Biochemist: The target is a fungal prefoldin subunit 4, with this sequence: MSSDKFPLLQREDEGDTEVTWEDQQRINTFSKLNTRLERLEAEYKKQKTEKEYLDDLSMEIELLDEDLPVPYKIGDAFVMLPLEEAQERVEREKETIDQHVEDLDSQISEISSKMEDLKKALYKRFGKSINLERS

The starting design is a minibinder of 78 residues: SAAIEALLERLAAQLARFEDAQEARPIMILLMMDFRHALEREEGISPEESAALDRRARRVFRQVLEAVERRERERERQ

This is the structural model for those sequences.
């Protein structure tokens, strides 16, 4: 099915190029990739925000007196941890997020590249009769 | 939603129990993260509603921390 988000801008008298099944598949693929890209970008933003909170948490934990236990959330429960263990867990969570962000970066890059290729092919076929710009 | 409001009240009450502001600051951050994670799992709220709830929660937690700080200063003046 053609994407409602990226419709052909209709000028029937400019239709020297007939819409083929292949053209429709490219439009559908572009639309599906765009939906996936939007989801990945949202997840990327969430992970970056989580990292900012963990950076702030790490800084605040470093300011604590050395022997104070720190409540830390494990699953759905707060557990009192020694300061050193809380710091270690924060650093592990930051590392996990960094790995996740790297993977998201890679996927976003790959999808963006595929979408760019599709965009070029569709603009070559339809020119100004289609708008594939995301913003 | 009623569940999200109840969660905010519960987390704010947890923060309010602290007497030492320095101990409370990292806890505030953990509770903000916990609330944000709950918003991400909540169905039927728009991104705009979620952002507004998150902003309101952060204000509530900061206000609670300020109250903890105020009480700490009052105890120290004795």
């Amino acid at each position: 099915m053609s994407s409602d988000k990226f419709p052909l801008l209709q000028r029937e008298d400019e239709g020297d190029t007939e819409v083929t099944w292949e053209d429709q598949q490219r439009i559908n693929t572009f639309s599906k990739l765009n939906t996936r890209l939007e989801r990945l970008e949202a997840e990327y933003k969430k992970q970056k925000t989580e990292k900012e909170y963990l950076d702030d948490l790490s800084m605040e934990i470093e300011l604590l007196d050395e022997d104070l236990p720190v409540p830390y959330k494990i699953g759905d429960a707060f557990v009192m941890l020694p300061l050193e263990e809380a710091q270690e867990r924060v650093e592990r969570e930051k590392e996990t997020i960094d790995q996740h962000v790297e993977d998201l970066d890679s996927q976003i890059s790959e999808i963006s590249s595929k979408m760019e290729d599709l965009k070029k092919a569709l603009y070559k076929r339809f020119g100004k009769s289609i708008n594939l710009e995301r913003s | 939603s009623a569940a999200i409001e109840a969660l905010l009240e519960r987390l704010a009450a947890q923060l309010a129990r602290f007497e030492d502001a320095q101990e409370a600051r990292p806890i505030m951050i953990l509770l903000m993260m916990d609330f944000r994670h709950a918003l991400e799992r909540e169905e039927g709220i728009s991104p705009e509603e979620s952002a507004a709830l998150d902003r309101r929660a952060r204000r509530v937690f900061r206000q609670v921390l300020e109250a903890v700080e105020r009480r700490e200063r009052e105890r120290e003046r004795q």

How does it sit on the target?

Structural biologist: Every structure and outcome here comes from a structural model, so each is a plausible prediction that no measurement has verified. The binder's second helix lies against a target helix and the neighbouring strands. Its beginning meets the target's L63, L64, L68 and P71, its middle covers Y53, L54, L57, Y72 and F78, and its far end reaches K46 and E50. Each trial is compared with the best design so far, the incumbent.

Biochemist: What does the binder mutation I27F do?

Structural biologist: I27, in the second helix, rests on the target's P71. With phenylalanine, predicted affinity is essentially unchanged, and the incumbent stays. The ring finds no lasting partner, and the binder shifts: its R25 moves from target E60 to L63 and L64, its M28 meets E60, and its Q22 loses a hydrogen bond to the L63 backbone. Gains and losses may cancel.

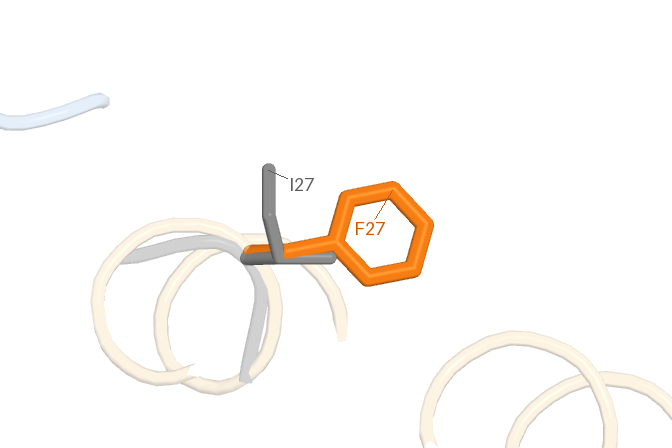
I27F, with the old binder laid onto the new pose, the old side chain gray and the new orange; target residues, blue elsewhere, are too distant to draw. Throughout, dashed lines are the polar contacts of just the one model drawn; the text follows the consensus of the predictions, so the two can differ.

Biochemist: Binder E40 touches the target's K46. What about E40W?

Structural biologist: Predicted binding is far weaker, so glutamate stays. The variant has no reliable placement on the target. A bulky, neutral ring plausibly suits the lysine less well than an acidic side chain does.

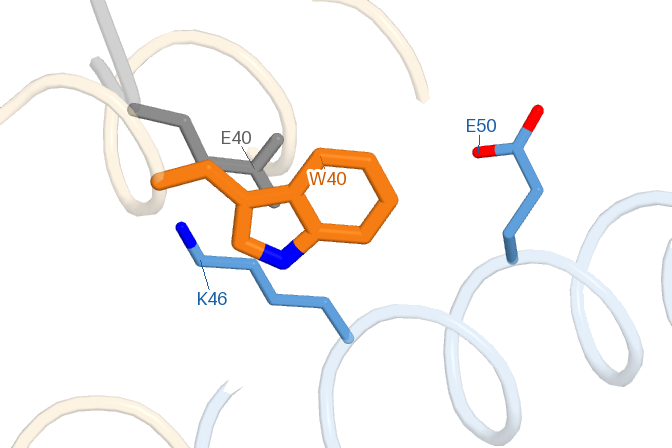
E40W, with target residues K46 and E50.

Biochemist: Binder R36 lies against target T49 and Y53 and forms a salt bridge with E50. How does R36S fare?

Structural biologist: It is expected to bind about as well as the incumbent, and is not adopted. Serine only grazes Y53. The contacts don't explain why losing the salt bridge costs so little.

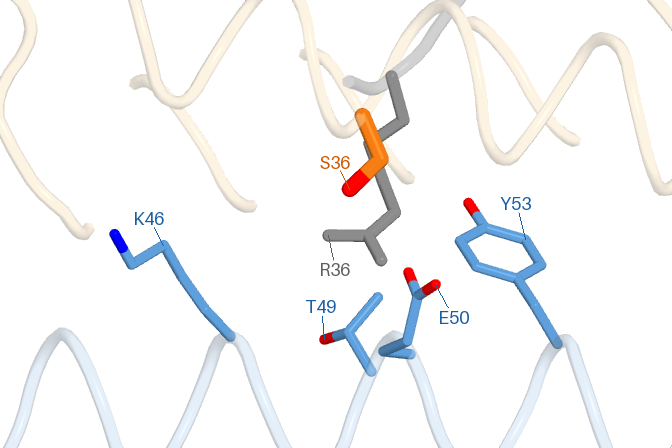
R36S, with target residues K46, T49, E50 and Y53.

Biochemist: Early in that helix, binder R25 leans on target E60. What happens with R25H?

Structural biologist: Predicted affinity falls, and arginine is retained. Histidine hydrogen-bonds to E60 and touches L63 and L64, but the binder shifts. Its Q22 trades the target's L63 backbone for D65, and its I29 leaves target Y53. Accommodating the shorter side chain may compromise the fit elsewhere.

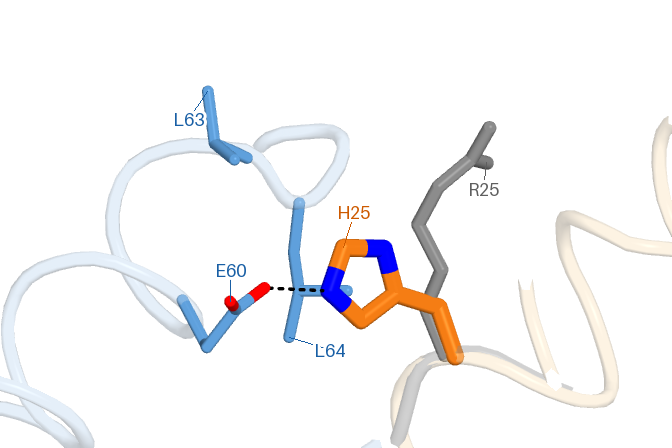
R25H, with the old binder laid onto the new pose beside target E60, L63 and L64.

Biochemist: Back at binder I27, which rests on target P71, what does I27M give?

Structural biologist: It is predicted to destabilize the complex greatly, so isoleucine remains. No convincing bound arrangement emerges. Methionine's flexibility might be a liability, but the contacts leave it unclear why phenylalanine is tolerated and methionine is not.

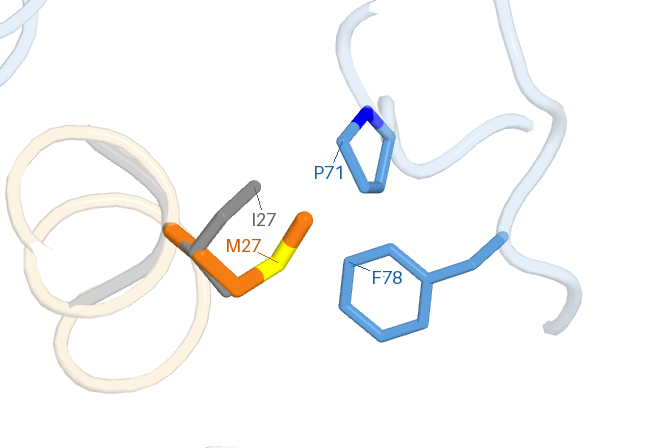
I27M, laid onto the earlier design's pose, with target P71 and F78.

Biochemist: Binder E23 sits against L68 in a target loop. What comes of E23Q?

Structural biologist: The variant is predicted to bind much more tightly and becomes the incumbent. Glutamine hydrogen-bonds to the backbone of target P69. Its amide can donate a hydrogen bond where glutamate cannot, and it also removes a negative charge from a rather nonpolar patch. Either could help.

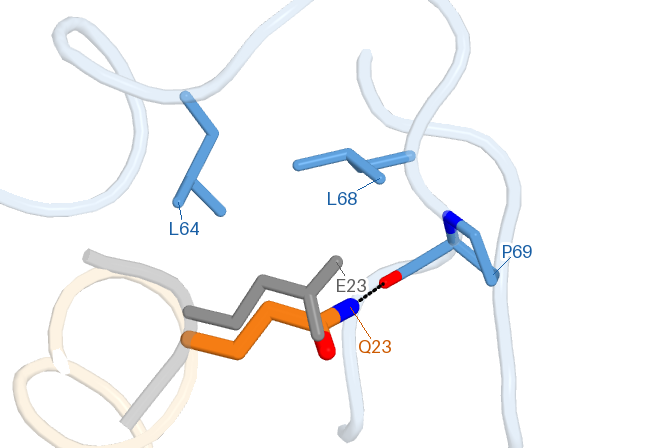
E23Q, with target residues L64, L68 and P69.

Biochemist: With Q23 carried forward, binder H37 touches target E50 and hydrogen-bonds to it. What about H37N?

Structural biologist: That is expected to be a weaker binder, and histidine stays. Asparagine makes only glancing contact with E50. Although it can donate hydrogen bonds, it is probably too short to maintain this one.

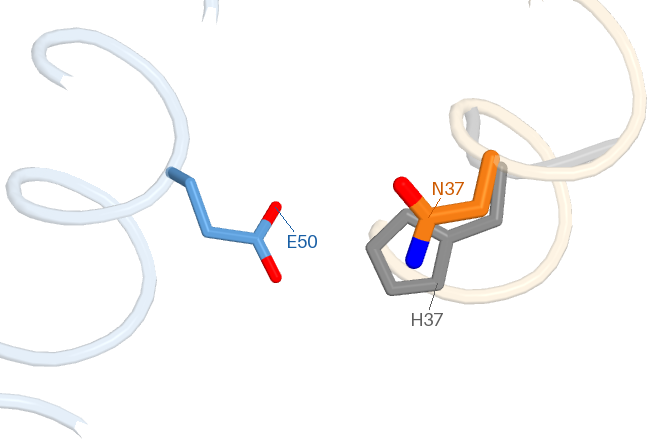
H37N, with target residue E50.

Biochemist: Binder I29 nestles among target Y53, D56, L57 and E60. How does I29L compare?

Structural biologist: Predicted binding is weaker, so the mutation is dropped. Leucine keeps D56 and L57 but loses Y53 and E60, and binder H37 no longer presses against target E50. The isomers are equal in size, which suggests that this site is sensitive to where the side chain branches.

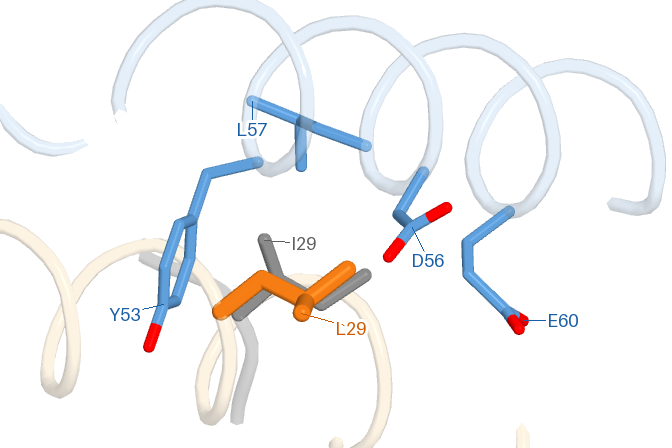
I29L, with target residues Y53, D56, L57 and E60.

Biochemist: In the incumbent, R36 hydrogen-bonds to the target's K46 backbone, besides contacting T49, Y53 and E50. What does R36A do?

Structural biologist: It is predicted to destabilize the complex, and the incumbent holds. Alanine scarcely reaches Y53, although R58, in the binder's third helix, now lies against that tyrosine and hydrogen-bonds to it. This apparently fails to replace R36's contacts. Serine's tolerance comes from the E23 background, so arginine's value may depend on context.

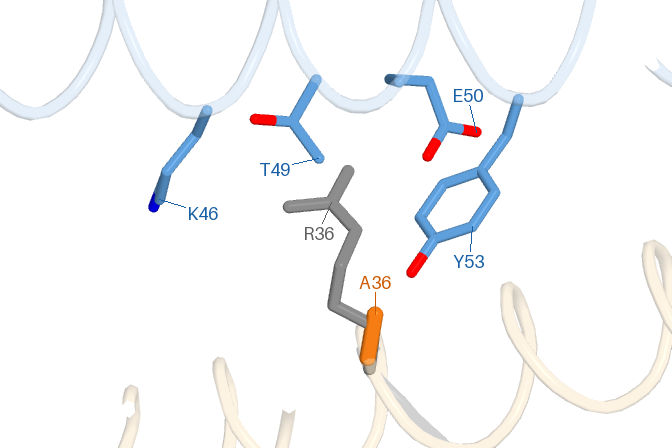
R36A, with target residues K46, T49, E50 and Y53.

Biochemist: Binder Q23 has its hydrogen bond to the target's P69 backbone. What happens with Q23M?

Structural biologist: Predicted affinity holds about level, and glutamine is kept. Methionine gives up the hydrogen bond and settles against target L68 and P71. Since both neutral residues do similarly, shedding glutamate's charge may be what matters, or nonpolar packing may substitute for the bond.

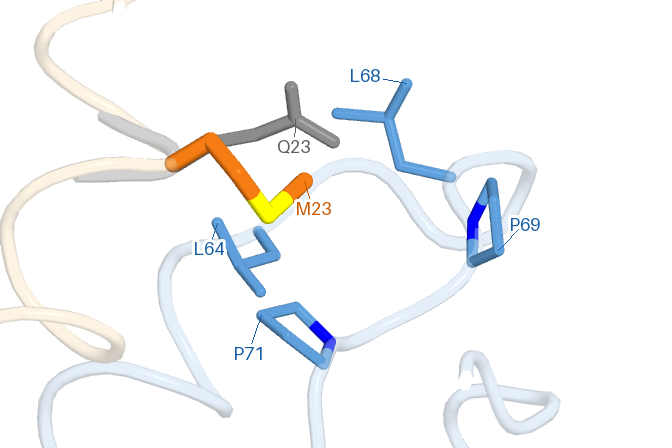
Q23M, with target residues L64, L68, P69 and P71.

Biochemist: And R36Q, replacing the binder arginine that spans target K46, T49, E50 and Y53?

Structural biologist: This variant is predicted to bind more weakly and is set aside. Glutamine retains contact with Y53, to which binder R58 now hydrogen-bonds, but the salt bridge and backbone bond are gone. As with alanine, arginine's reach and charge seem to be missed in this background.

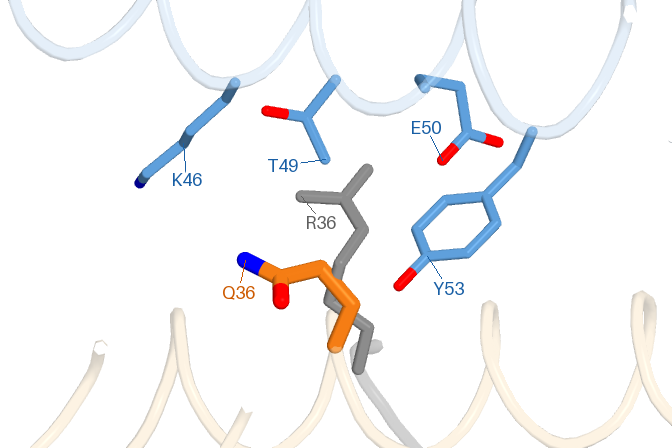
R36Q, with target residues K46, T49, E50 and Y53.

Biochemist: What if the same arginine, with the same partners, becomes proline in R36P?

Structural biologist: Predicted affinity falls steeply, leaving the incumbent in place. The binder cannot be positioned with confidence. Beyond removing arginine's contacts, proline lacks the backbone amide hydrogen that a helix relies on, so it probably distorts the binding helix.

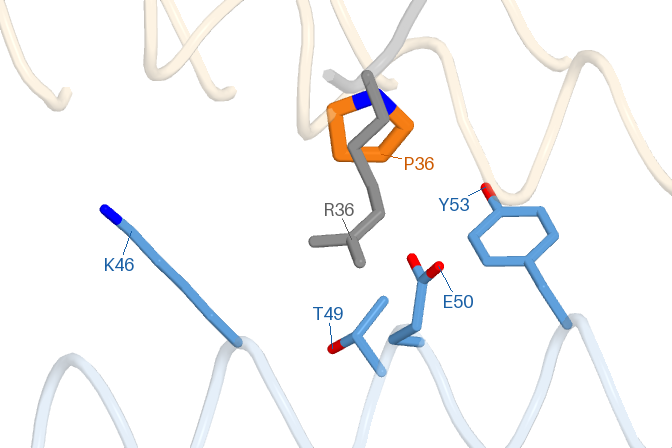
R36P, laid onto the earlier design's pose, with target K46, T49, E50 and Y53.

Biochemist: Midway along that helix, binder M33 fits against target E50, Y53 and L54. How does M33Y fare?

Structural biologist: It is expected to be a far weaker binder, so methionine stays. There is no dependable bound structure to inspect, but a rigid, wide ring may not fit where a flexible chain can bend around the target helix.

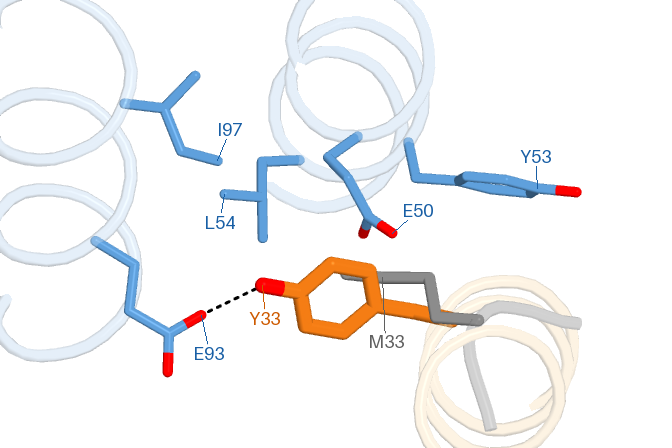
M33Y, with target residues E50, Y53, L54, E93 and I97.

Biochemist: What does R25N do to the binder, given that the arginine leans on target E60?

Structural biologist: Predicted binding is much weaker, and the mutation is discarded. Its placement is too uncertain to assign contacts. Together with histidine, it suggests that a long, positive side chain suits the acidic E60 better than a shorter, largely neutral one.

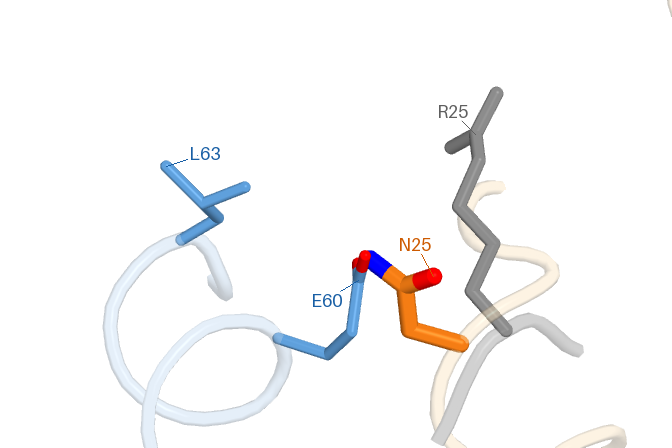
R25N, laid onto the earlier design's pose, with target E60 and L63.

Biochemist: In the binder's third helix, D54 only brushes target Y53. What about D54I?

Structural biologist: It is predicted to destabilize the complex severely, so aspartate remains. Isoleucine makes no consistent target contact. Elsewhere, binder Q22 loses its hold on target L63 and L64, and binder H37 packs less closely with target E50. The effect may be indirect, through the arrangement of the binder's helices; local contacts don't account for it.

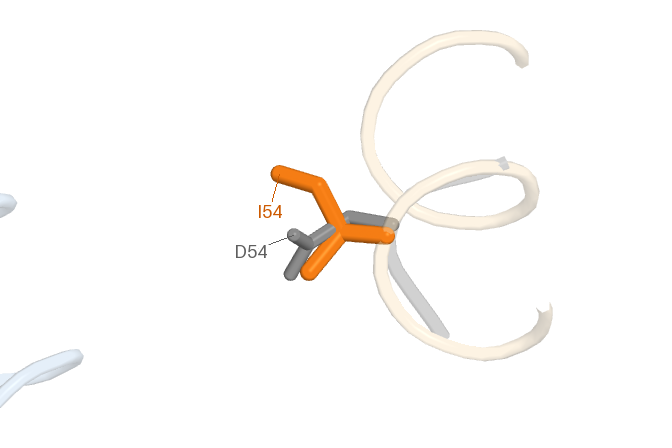
D54I, with the old binder laid onto the new pose and no target residue near enough to draw.

Biochemist: The incumbent's P26, early in the second helix, touches target E60. What comes of P26V?

Structural biologist: Predicted affinity rises, making this the incumbent. Valine keeps E60 and also reaches target I61, L64 and P71. Binder D20 now meets target L68, and binder Q23 meets L68 and P71, though binder H37 loses some packing against target E50. Valine likely fills the nonpolar hollow between the target's helix and strand more fully, and replacing proline may also relax the binder's helix.

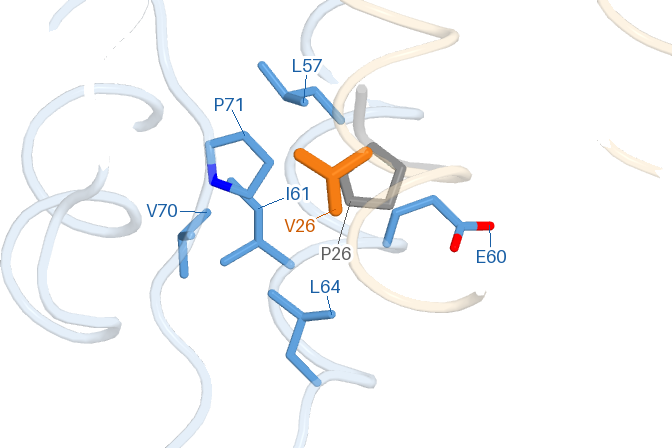
P26V, with target residues L57, E60, I61, L64, V70 and P71.

Biochemist: Which design comes out best overall?

Structural biologist: The one carrying E23Q and P26V. It is predicted to bind much more tightly than the starting design, with a confidently modelled interface. Its sequence is: SAAIEALLERLAAQLARFEDAQQARVIMILLMMDFRHALEREEGISPEESAALDRRARRVFRQVLEAVERRERERERQ

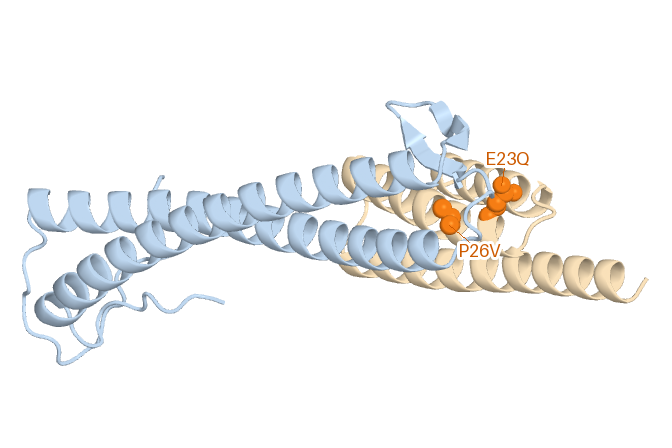
The whole final complex, with the target pale blue, the binder pale orange and the side chains that differ from the start as orange spheres.

Biochemist: So what does this target want from a binder?

Structural biologist: The predictions favor a helix with a nonpolar centre and polar edges. Near the target's L68 to P71 stretch, they favor a neutral glutamine or methionine at binder position 23, and valine over proline at 26. Against the target's Y53, L54 and L57, shape appears to matter: isoleucine is preferred to leucine at binder position 29, and methionine to tyrosine at 33. Binder L30 and L31 cover target F78, and binder D34 pairs with target K73, though no trial tests those positions.

Around that centre, the predictions favor side chains that reach and complement the target's charges: binder R25 beside target E60, binder H37 and R36 beside target E50, and binder E40 beside target K46. The preference for R36 shows only in trials with Q23 present. They also favor keeping the binder's I27 and D54, modest as their contacts look. The changes to avoid in the binder are shorter side chains at 25 and 37, methionine at 27, tyrosine at 33, proline at 36, tryptophan at 40 and isoleucine at 54.